Nanobody substitutions against a DUF1273 family protein

A methionine near the end of a helix sits in the middle of this site, offering a flexible, nonpolar side chain beside a loop and a short strand. It belongs to our target, a DUF1273 family protein from Bacteroidales. The binder is a nanobody. All interfaces here are predicted, and all changes in binding are computed from them rather than measured.

Target sequence: MEQRKFSRAATAAFTGHRFVDASLREHVKKRLTRAVLDAYGNGIRNFISGFAIGFDMMAAEVVVSLKQIYPDIILTAAVPFKGQAARFGFYDRKRYDRLLEVADEVIVLSERYYPRCFLDRDEFMVNNSSLLIGYYDGREKGGTFYTIRKAMAQNIPIVNVF

Starting nanobody: EVQLQASGGGLVQAGGSLRLSCAASGRTSDIYLLAWFRQAPGKEREFVTAILWNSDLTSYTDSVKGRFTISRDNAKNTVYLEMNSLKPEDTAVYYCATLSAEMNLISYEPEAFDYWGQGTQVTVSS

The two are predicted to dock like this:
Amino acid sequence: MEQRKFSRAATAAFTGHRFVDASLREHVKKRLTRAVLDAYGNGIRNFISGFAIGFDMMAAEVVVSLKQIYPDIILTAAVPFKGQAARFGFYDRKRYDRLLEVADEVIVLSERYYPRCFLDRDEFMVNNSSLLIGYYDGREKGGTFYTIRKAMAQNIPIVNVF
Amino acid sequence: EVQLQASGGGLVQAGGSLRLSCAASGRTSDIYLLAWFRQAPGKEREFVTAILWNSDLTSYTDSVKGRFTISRDNAKNTVYLEMNSLKPEDTAVYYCATLSAEMNLISYEPEAFDYWGQGTQVTVSS
């Protein structure tokens, strides 16, 4: 795959809760796969994930799977700070490391943690995308809510796979 | 089976204010997003503002930001559009429309919306 910068118009971002109910994971994954395929059919090629535990990593894995069919799909990691996965459990750290290895682009927004780093990462993702694919339960708190709110303020469409 | 009744249009001088109402009935539990669109003579229907049915999240087209405010009264299943500092270019027929919960989509394109109210005319004289 050639390294390419994609315009905002060809870029979608993922946003979602850190918990995906184990009993619903296959259902959510199927809906997420459909959403990525629909976005691809509409000209999206670059998919940005924040690589957080939960929905973000599931979405990244779906993108990796679809790249095997559609080689022009690009996975971009938007990492809020170097060392994001330092406190991940063993299995999540291994998933994270594998996904970083296969990501086409890795954007590390800060060398160090600071209190706003996750929200600034989320704003970066919204500011560089024209579509959000989300896993959002409707609660008006947390990072997913913040990201949805920022996207709506910019009239960015949102497909919710919850 | 959602029914929408838009009202509150009229004639107003530039700089004036109007409040539009969109009353929803029927299966209102199926509503996910309610939006206002407008259509000026000879133009396509365009997005104005939207609100999620069960939250305070809103969106506005750029030309109305700071002048228009969308709000919701849950007890009356009614959404309001407060229009302030009205300009002649705000003259249009205003429509409310809803997207169903089954679609689970936030969209700003008229083609995505399931149910439409009848329009209410807003005329802003210079």

Numbering runs sequentially along each chain, without an antibody scheme. The methionine is target Met152, and the binder approaches it with CDR2 and CDR3. Each trial makes substitutions in the template, the best design so far, and is compared with it.

1. S59F changes CDR2 Ser59, which rests against target Met152 and hydrogen-bonds to its backbone and to target Asn155. The S59F form of the binder is predicted to grip the target far less tightly. No reliable pose emerges, so new contacts cannot be described. Phenylalanine lacks the hydroxyl, and its ring may also crowd the end of the helix.

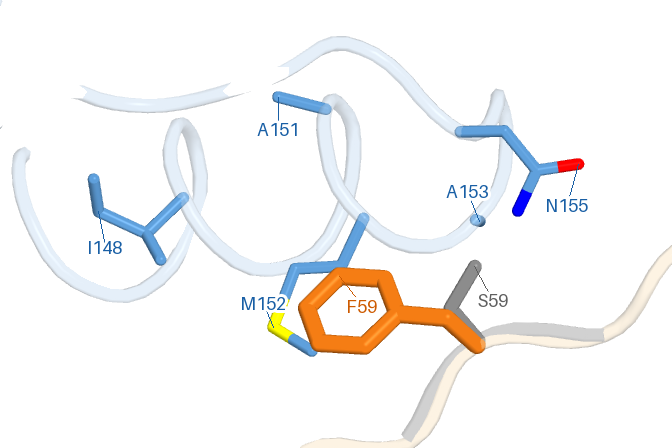
S59F overlaid on the template pose near target Met152 and Asn155, with the old side chain gray, the new one orange and target residues blue. These views use one predicted model apiece and draw its polar contacts as dashes; the discussion ignores those that don't recur across predictions.

2. S59V replaces the same serine, partner of target Met152 and Asn155, with a small branched residue. In the prediction, this seems to hurt binding badly. The binder's placement is again uncertain. Since valine is much smaller than phenylalanine, the missing hydroxyl is a plausible common cause, although even valine may be too wide here.

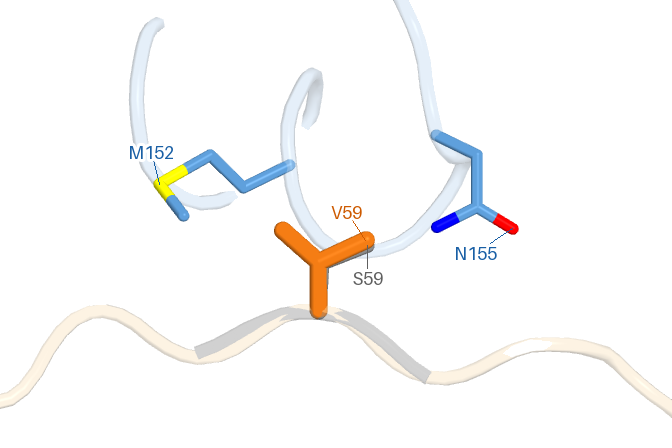
S59V overlaid on the template pose, beside target Met152 and Asn155.

3. Y108G removes the side chain of CDR3 Tyr108, which lies against target Asn155, Ile156 and Pro157 and hydrogen-bonds to the Ile156 backbone. The mutant's computed classification is strongly affinity-reducing. The complex has no dependable arrangement. Glycine supplies neither ring nor hydroxyl and may loosen CDR3, and this trial cannot separate those effects.

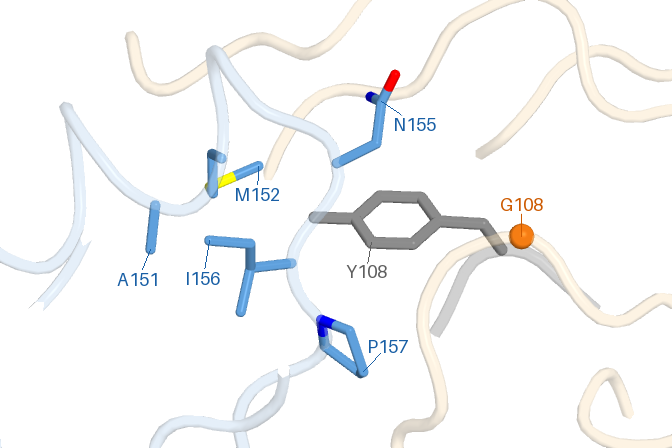
Y108G placed on the template pose, with target Asn155, Ile156 and Pro157.

4. I106L/Y108L puts leucine at two CDR3 positions. Binder Ile106 nestles against target Met152 and Ile158 and pairs its backbone with that of Ile158, while Tyr108 covers the adjoining target loop. The result is modelled as a much looser binder than the template, with no trustworthy pose. Losing the tyrosine could be enough, so the cost of altered branching at position 106 is unknown.

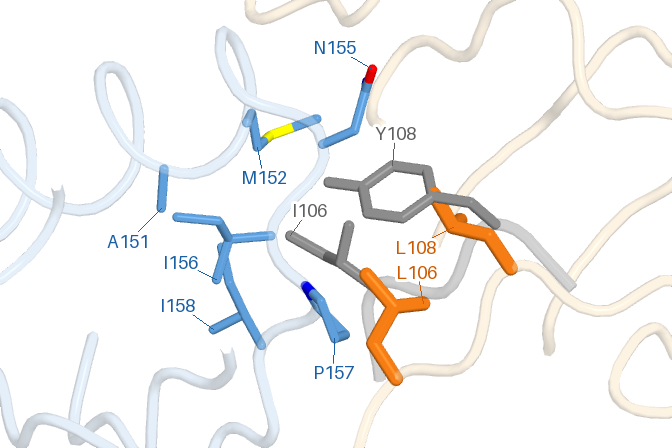
I106L/Y108L overlaid on the template pose, with target Met152, Pro157 and Ile158.

5. L57F enlarges CDR2 Leu57, which sits among Phe145, Ile148, Arg149 and Met152 on the target helix. The L57F form is expected to hold the target far less tightly. Its contacts cannot be assigned with confidence. Both residues are hydrophobic, which suggests that shape matters: a rigid, flat ring may not fit where a branched chain does.

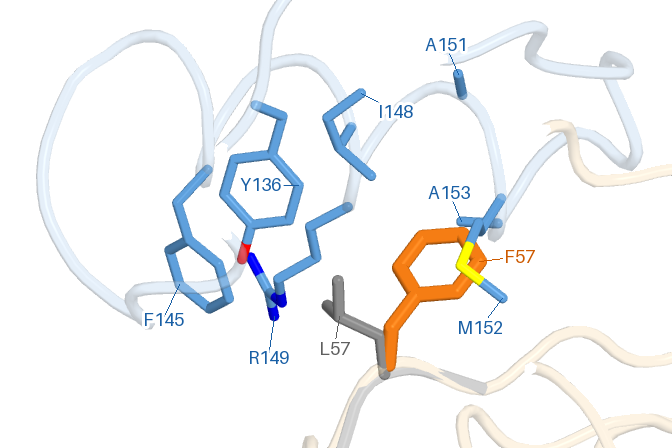
L57F placed on the template pose, among target Phe145, Ile148, Arg149 and Met152.

6. D56T changes CDR2 Asp56, whose backbone hydrogen-bonds to target Glu140 while its negative side chain lies close to that same acid. The substitution seems to help predicted binding greatly, and it enters the template. Thr56 keeps the backbone bond, adds a side-chain hydrogen bond and settles against Glu140. The likely reason is that a repelling charge gives way to a neutral hydroxyl, which can donate a hydrogen bond to the carboxylate.

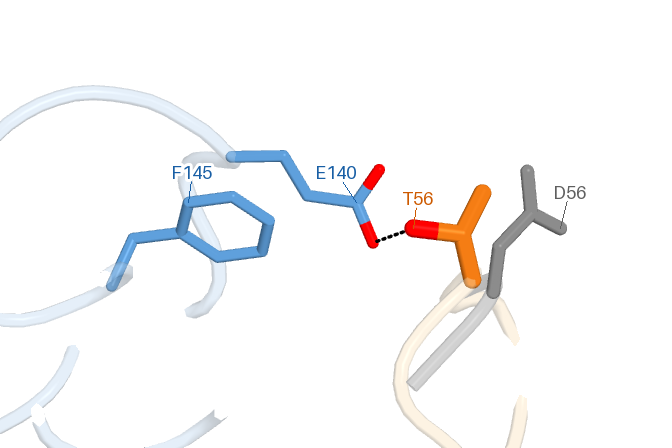
D56T beside target Glu140 and Phe145.

7. L57E puts an acid in place of binder Leu57, which in this template touches target Tyr136 as well as Phe145, Ile148, Arg149 and Met152. The prediction classes this mutant as strongly affinity-reducing. It yields no convincing pose. Although Arg149 offers an opposite charge, the patch is mostly nonpolar, and burying a carboxylate there probably costs more than a salt bridge could repay.

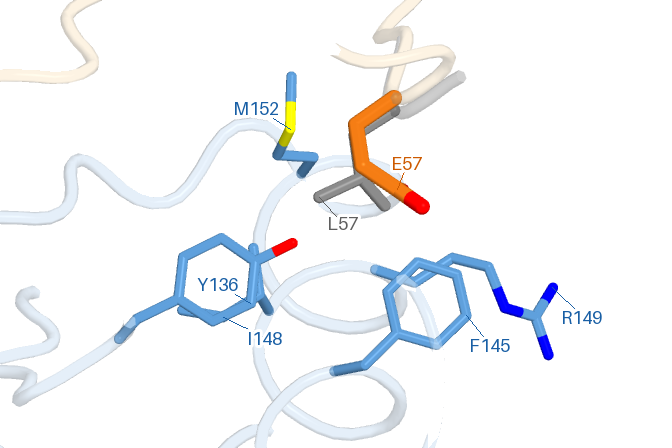
L57E with target Tyr136, Phe145, Ile148, Arg149 and Met152.

8. L52W/S55R enlarges two CDR2 residues: Leu52, which just brushes target Tyr136, and Ser55, which hydrogen-bonds to target Glu140. The resulting binder is computed to be far looser than the template. Its position is unresolved, so there is no evidence that the arginine pairs with Glu140. Either large side chain might obstruct the approach of CDR2.

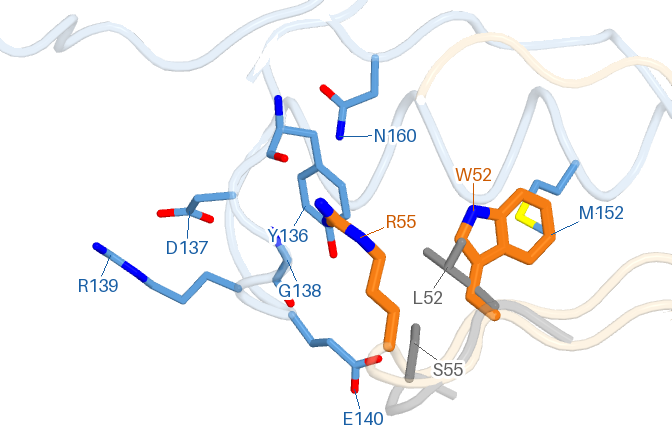
L52W/S55R overlaid on the template pose, near target Tyr136, Arg139 and Glu140.

9. T56D/T58S returns aspartate to binder position 56, where threonine bonds to target Glu140, and trims CDR2 Thr58, which grazes target Met152 and Ala153. This form is predicted to grip much less tightly. Asp56 retains the backbone bond but again sets like charges together. Ser58 skims Met152, and binder Leu52 now leans on that methionine. Given trial 6, the restored repulsion is the likeliest cause, though T58S may contribute.

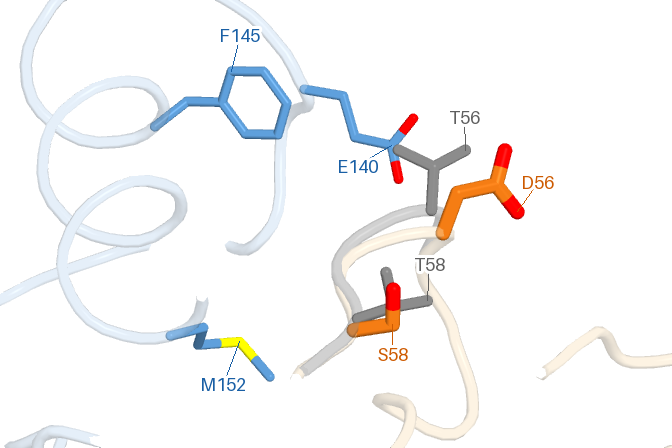
T56D/T58S with target Glu140, Phe145 and Met152.

10. T58S/Y108I combines the same trimming of lightly engaged binder Thr58 with replacement of Tyr108, which spans the target loop from Asn155 to Pro157. The pair seems to hurt modelled binding severely. No bound arrangement is well supported. Isoleucine is hydrophobic, but its side chain cannot hydrogen-bond to the target backbone, which may explain the loss without involving Ser58.

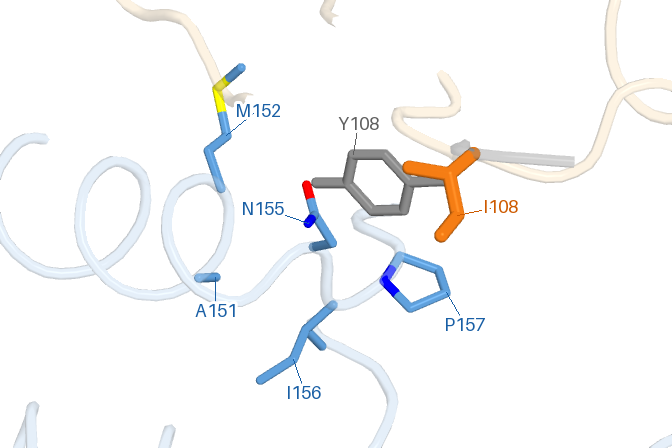
Y108I beside target Asn155, Ile156 and Pro157.

11. S59L/N104Y alters both CDR2 and CDR3. Binder Ser59 bonds to target Met152 and Asn155. Binder Asn104 rests on target Asn160, pairs backbones with it, and also bonds to the main chain at Asn160 and Phe162. The mutant is classed as sharply reducing predicted affinity, and it cannot be placed reliably. Leucine at 59 probably shares the problem of valine and phenylalanine, leaving the effect of Tyr104 unknown.

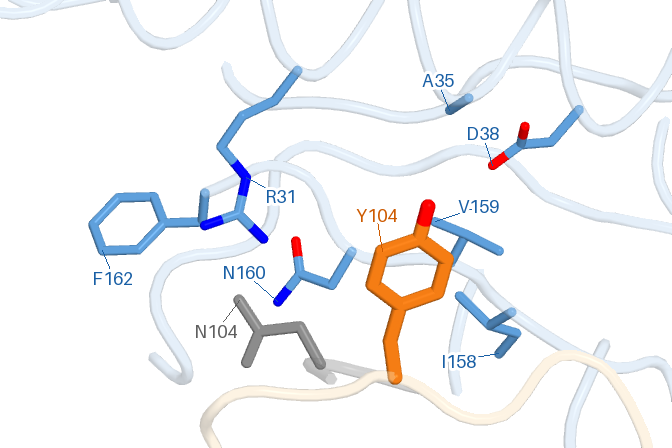
N104Y placed on the template pose, near target Arg31, Asn160 and Phe162.

12. S59A/Y108E removes the binder hydroxyl that meets target Met152 and Asn155, and exchanges the ring lying on target Pro157 for an acid. The result is expected to be a far looser binder than the template. Its interface remains undefined. Alanine is unlikely to crowd anything, but with Tyr108 also gone, we cannot tell whether small size alone would suffice at position 59.

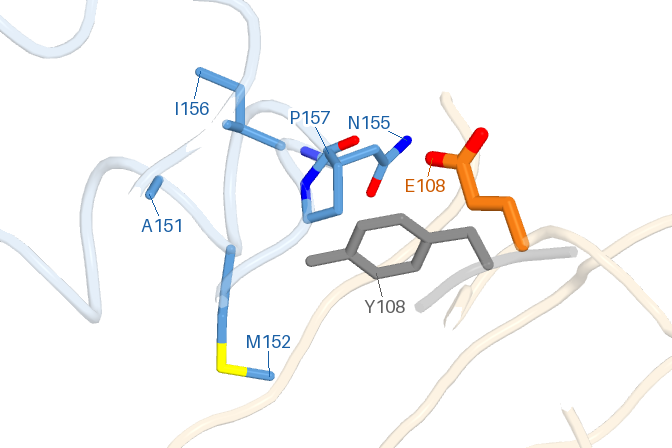
Y108E overlaid on the template pose, with target Asn155, Ile156 and Pro157.

13. I106F/Y108F installs phenylalanine both at binder Ile106, against target Met152 and Ile158, and at Tyr108, bonded to the backbone of target Ile156. This form is computed to hold the target far less tightly. No credible pose results. A ring at 106 might disturb the backbone pairing, and the hydroxyl at 108 is lost, so either change could be responsible.

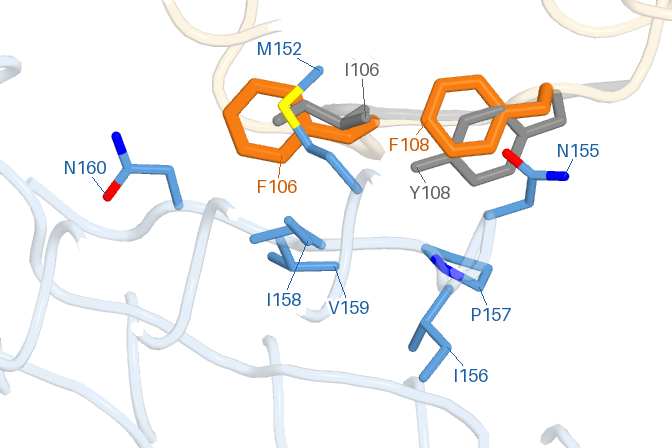
I106F/Y108F with target Met152, Ile156, Pro157 and Ile158.

14. Y108F alone removes only the hydroxyl of binder Tyr108, the residue that covers target Asn155, Ile156 and Pro157 and bonds to the Ile156 backbone. This seems to hurt predicted binding greatly. Phe108 still lies against the same residues, but the hydrogen bond is gone. The comparison points cleanly to that bond: without it, a target backbone group may be shielded from water with no partner. Every other replacement tried here also loses this hydroxyl.

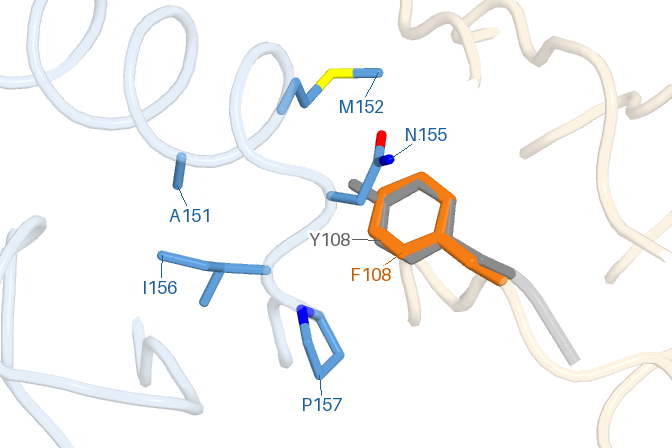
Y108F beside target Asn155, Ile156 and Pro157.

15. T56K/N104T changes binder Thr56, bonded to target Glu140, and Asn104, bonded to target Asn160 and Phe162. The mutant's modelled classification is strongly affinity-reducing. Lys56 touches Glu140 without hydrogen-bonding to it, and binder Ser55 loses its own bond to that acid. Thr104 only grazes target Ile158 and Val159, while binder Leu52 gains contact with Met152. Lost hydrogen bonds in both regions probably explain the result, though the blame cannot be divided. Notice that opposite charges do not guarantee a salt bridge.

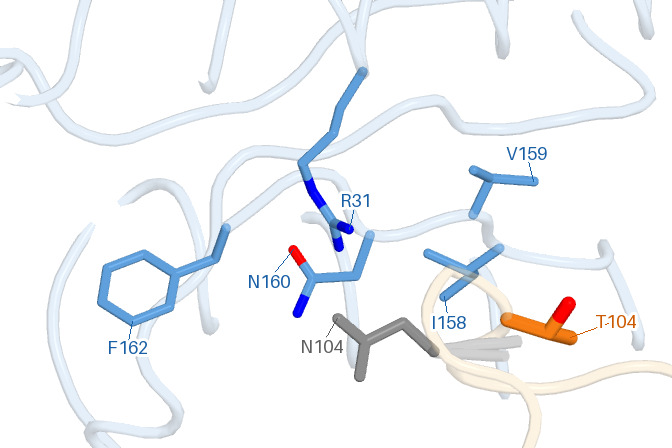
N104T with target Ile158, Val159, Asn160 and Phe162.

16. M103R/N104G changes CDR3 Met103, which has no consistent target contact, and Asn104, which engages target Asn160 and Phe162. The resulting binder is predicted to be tighter than the template, and both substitutions are kept. Gly104 gives up the side-chain contacts but preserves backbone pairing with Asn160. Arg103 only brushes target Arg31 and Asn160, while binder Glu102 gains a backbone hydrogen bond to Arg31. Glycine's flexibility may let the loop settle differently, but neither substitution can be credited alone.

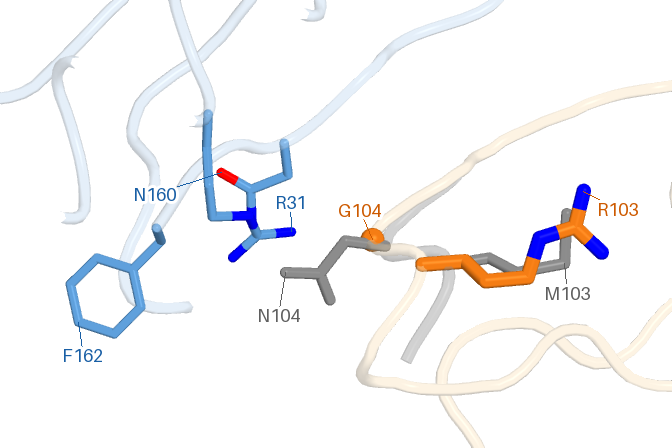
M103R/N104G near target Arg31, Asn160 and Phe162.

The best design overall is D56T/M103R/N104G. It is predicted to bind far better than the starting nanobody, and its interface is modelled with confidence.

Final nanobody: EVQLQASGGGLVQAGGSLRLSCAASGRTSDIYLLAWFRQAPGKEREFVTAILWNSTLTSYTDSVKGRFTISRDNAKNTVYLEMNSLKPEDTAVYYCATLSAERGLISYEPEAFDYWGQGTQVTVSS

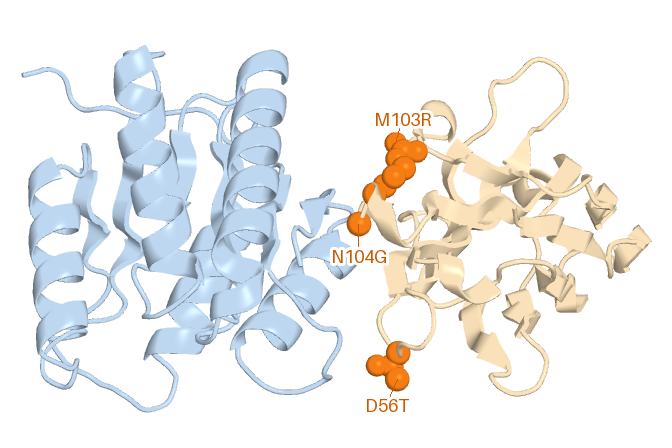
The whole final complex, with the target pale blue, the binder pale orange and the D56T/M103R/N104G substitutions as orange spheres.

What does this target want from a binder? In CDR2, the predictions favor serine at 59 for target Met152 and Asn155, leucine at 57 for the nonpolar helix face, and small, neutral hydroxyl residues, Ser55 and Thr56, for target Glu140. In CDR3, they favor tyrosine at 108, with its ring on the target loop and its hydroxyl on the Ile156 backbone. They also favor retaining the backbone pairing of Ile106 and position 104 with the target strand, where Gly104 serves well in company with Arg103. Binder Tyr32, Tyr60 and Lys65 add hydrogen bonds to target Asn160, Asn155 and Ala153 respectively, but no trial tests them.

The predictions argue against an acid at binder position 56, phenylalanine or glutamate at 57, nonpolar replacements at 59, and loss of the hydroxyl at 108. Bulky residues at 52, 55, 104 and 106, and lysine at 56, fare poorly too, but they appear only in combinations, so those warnings are less certain.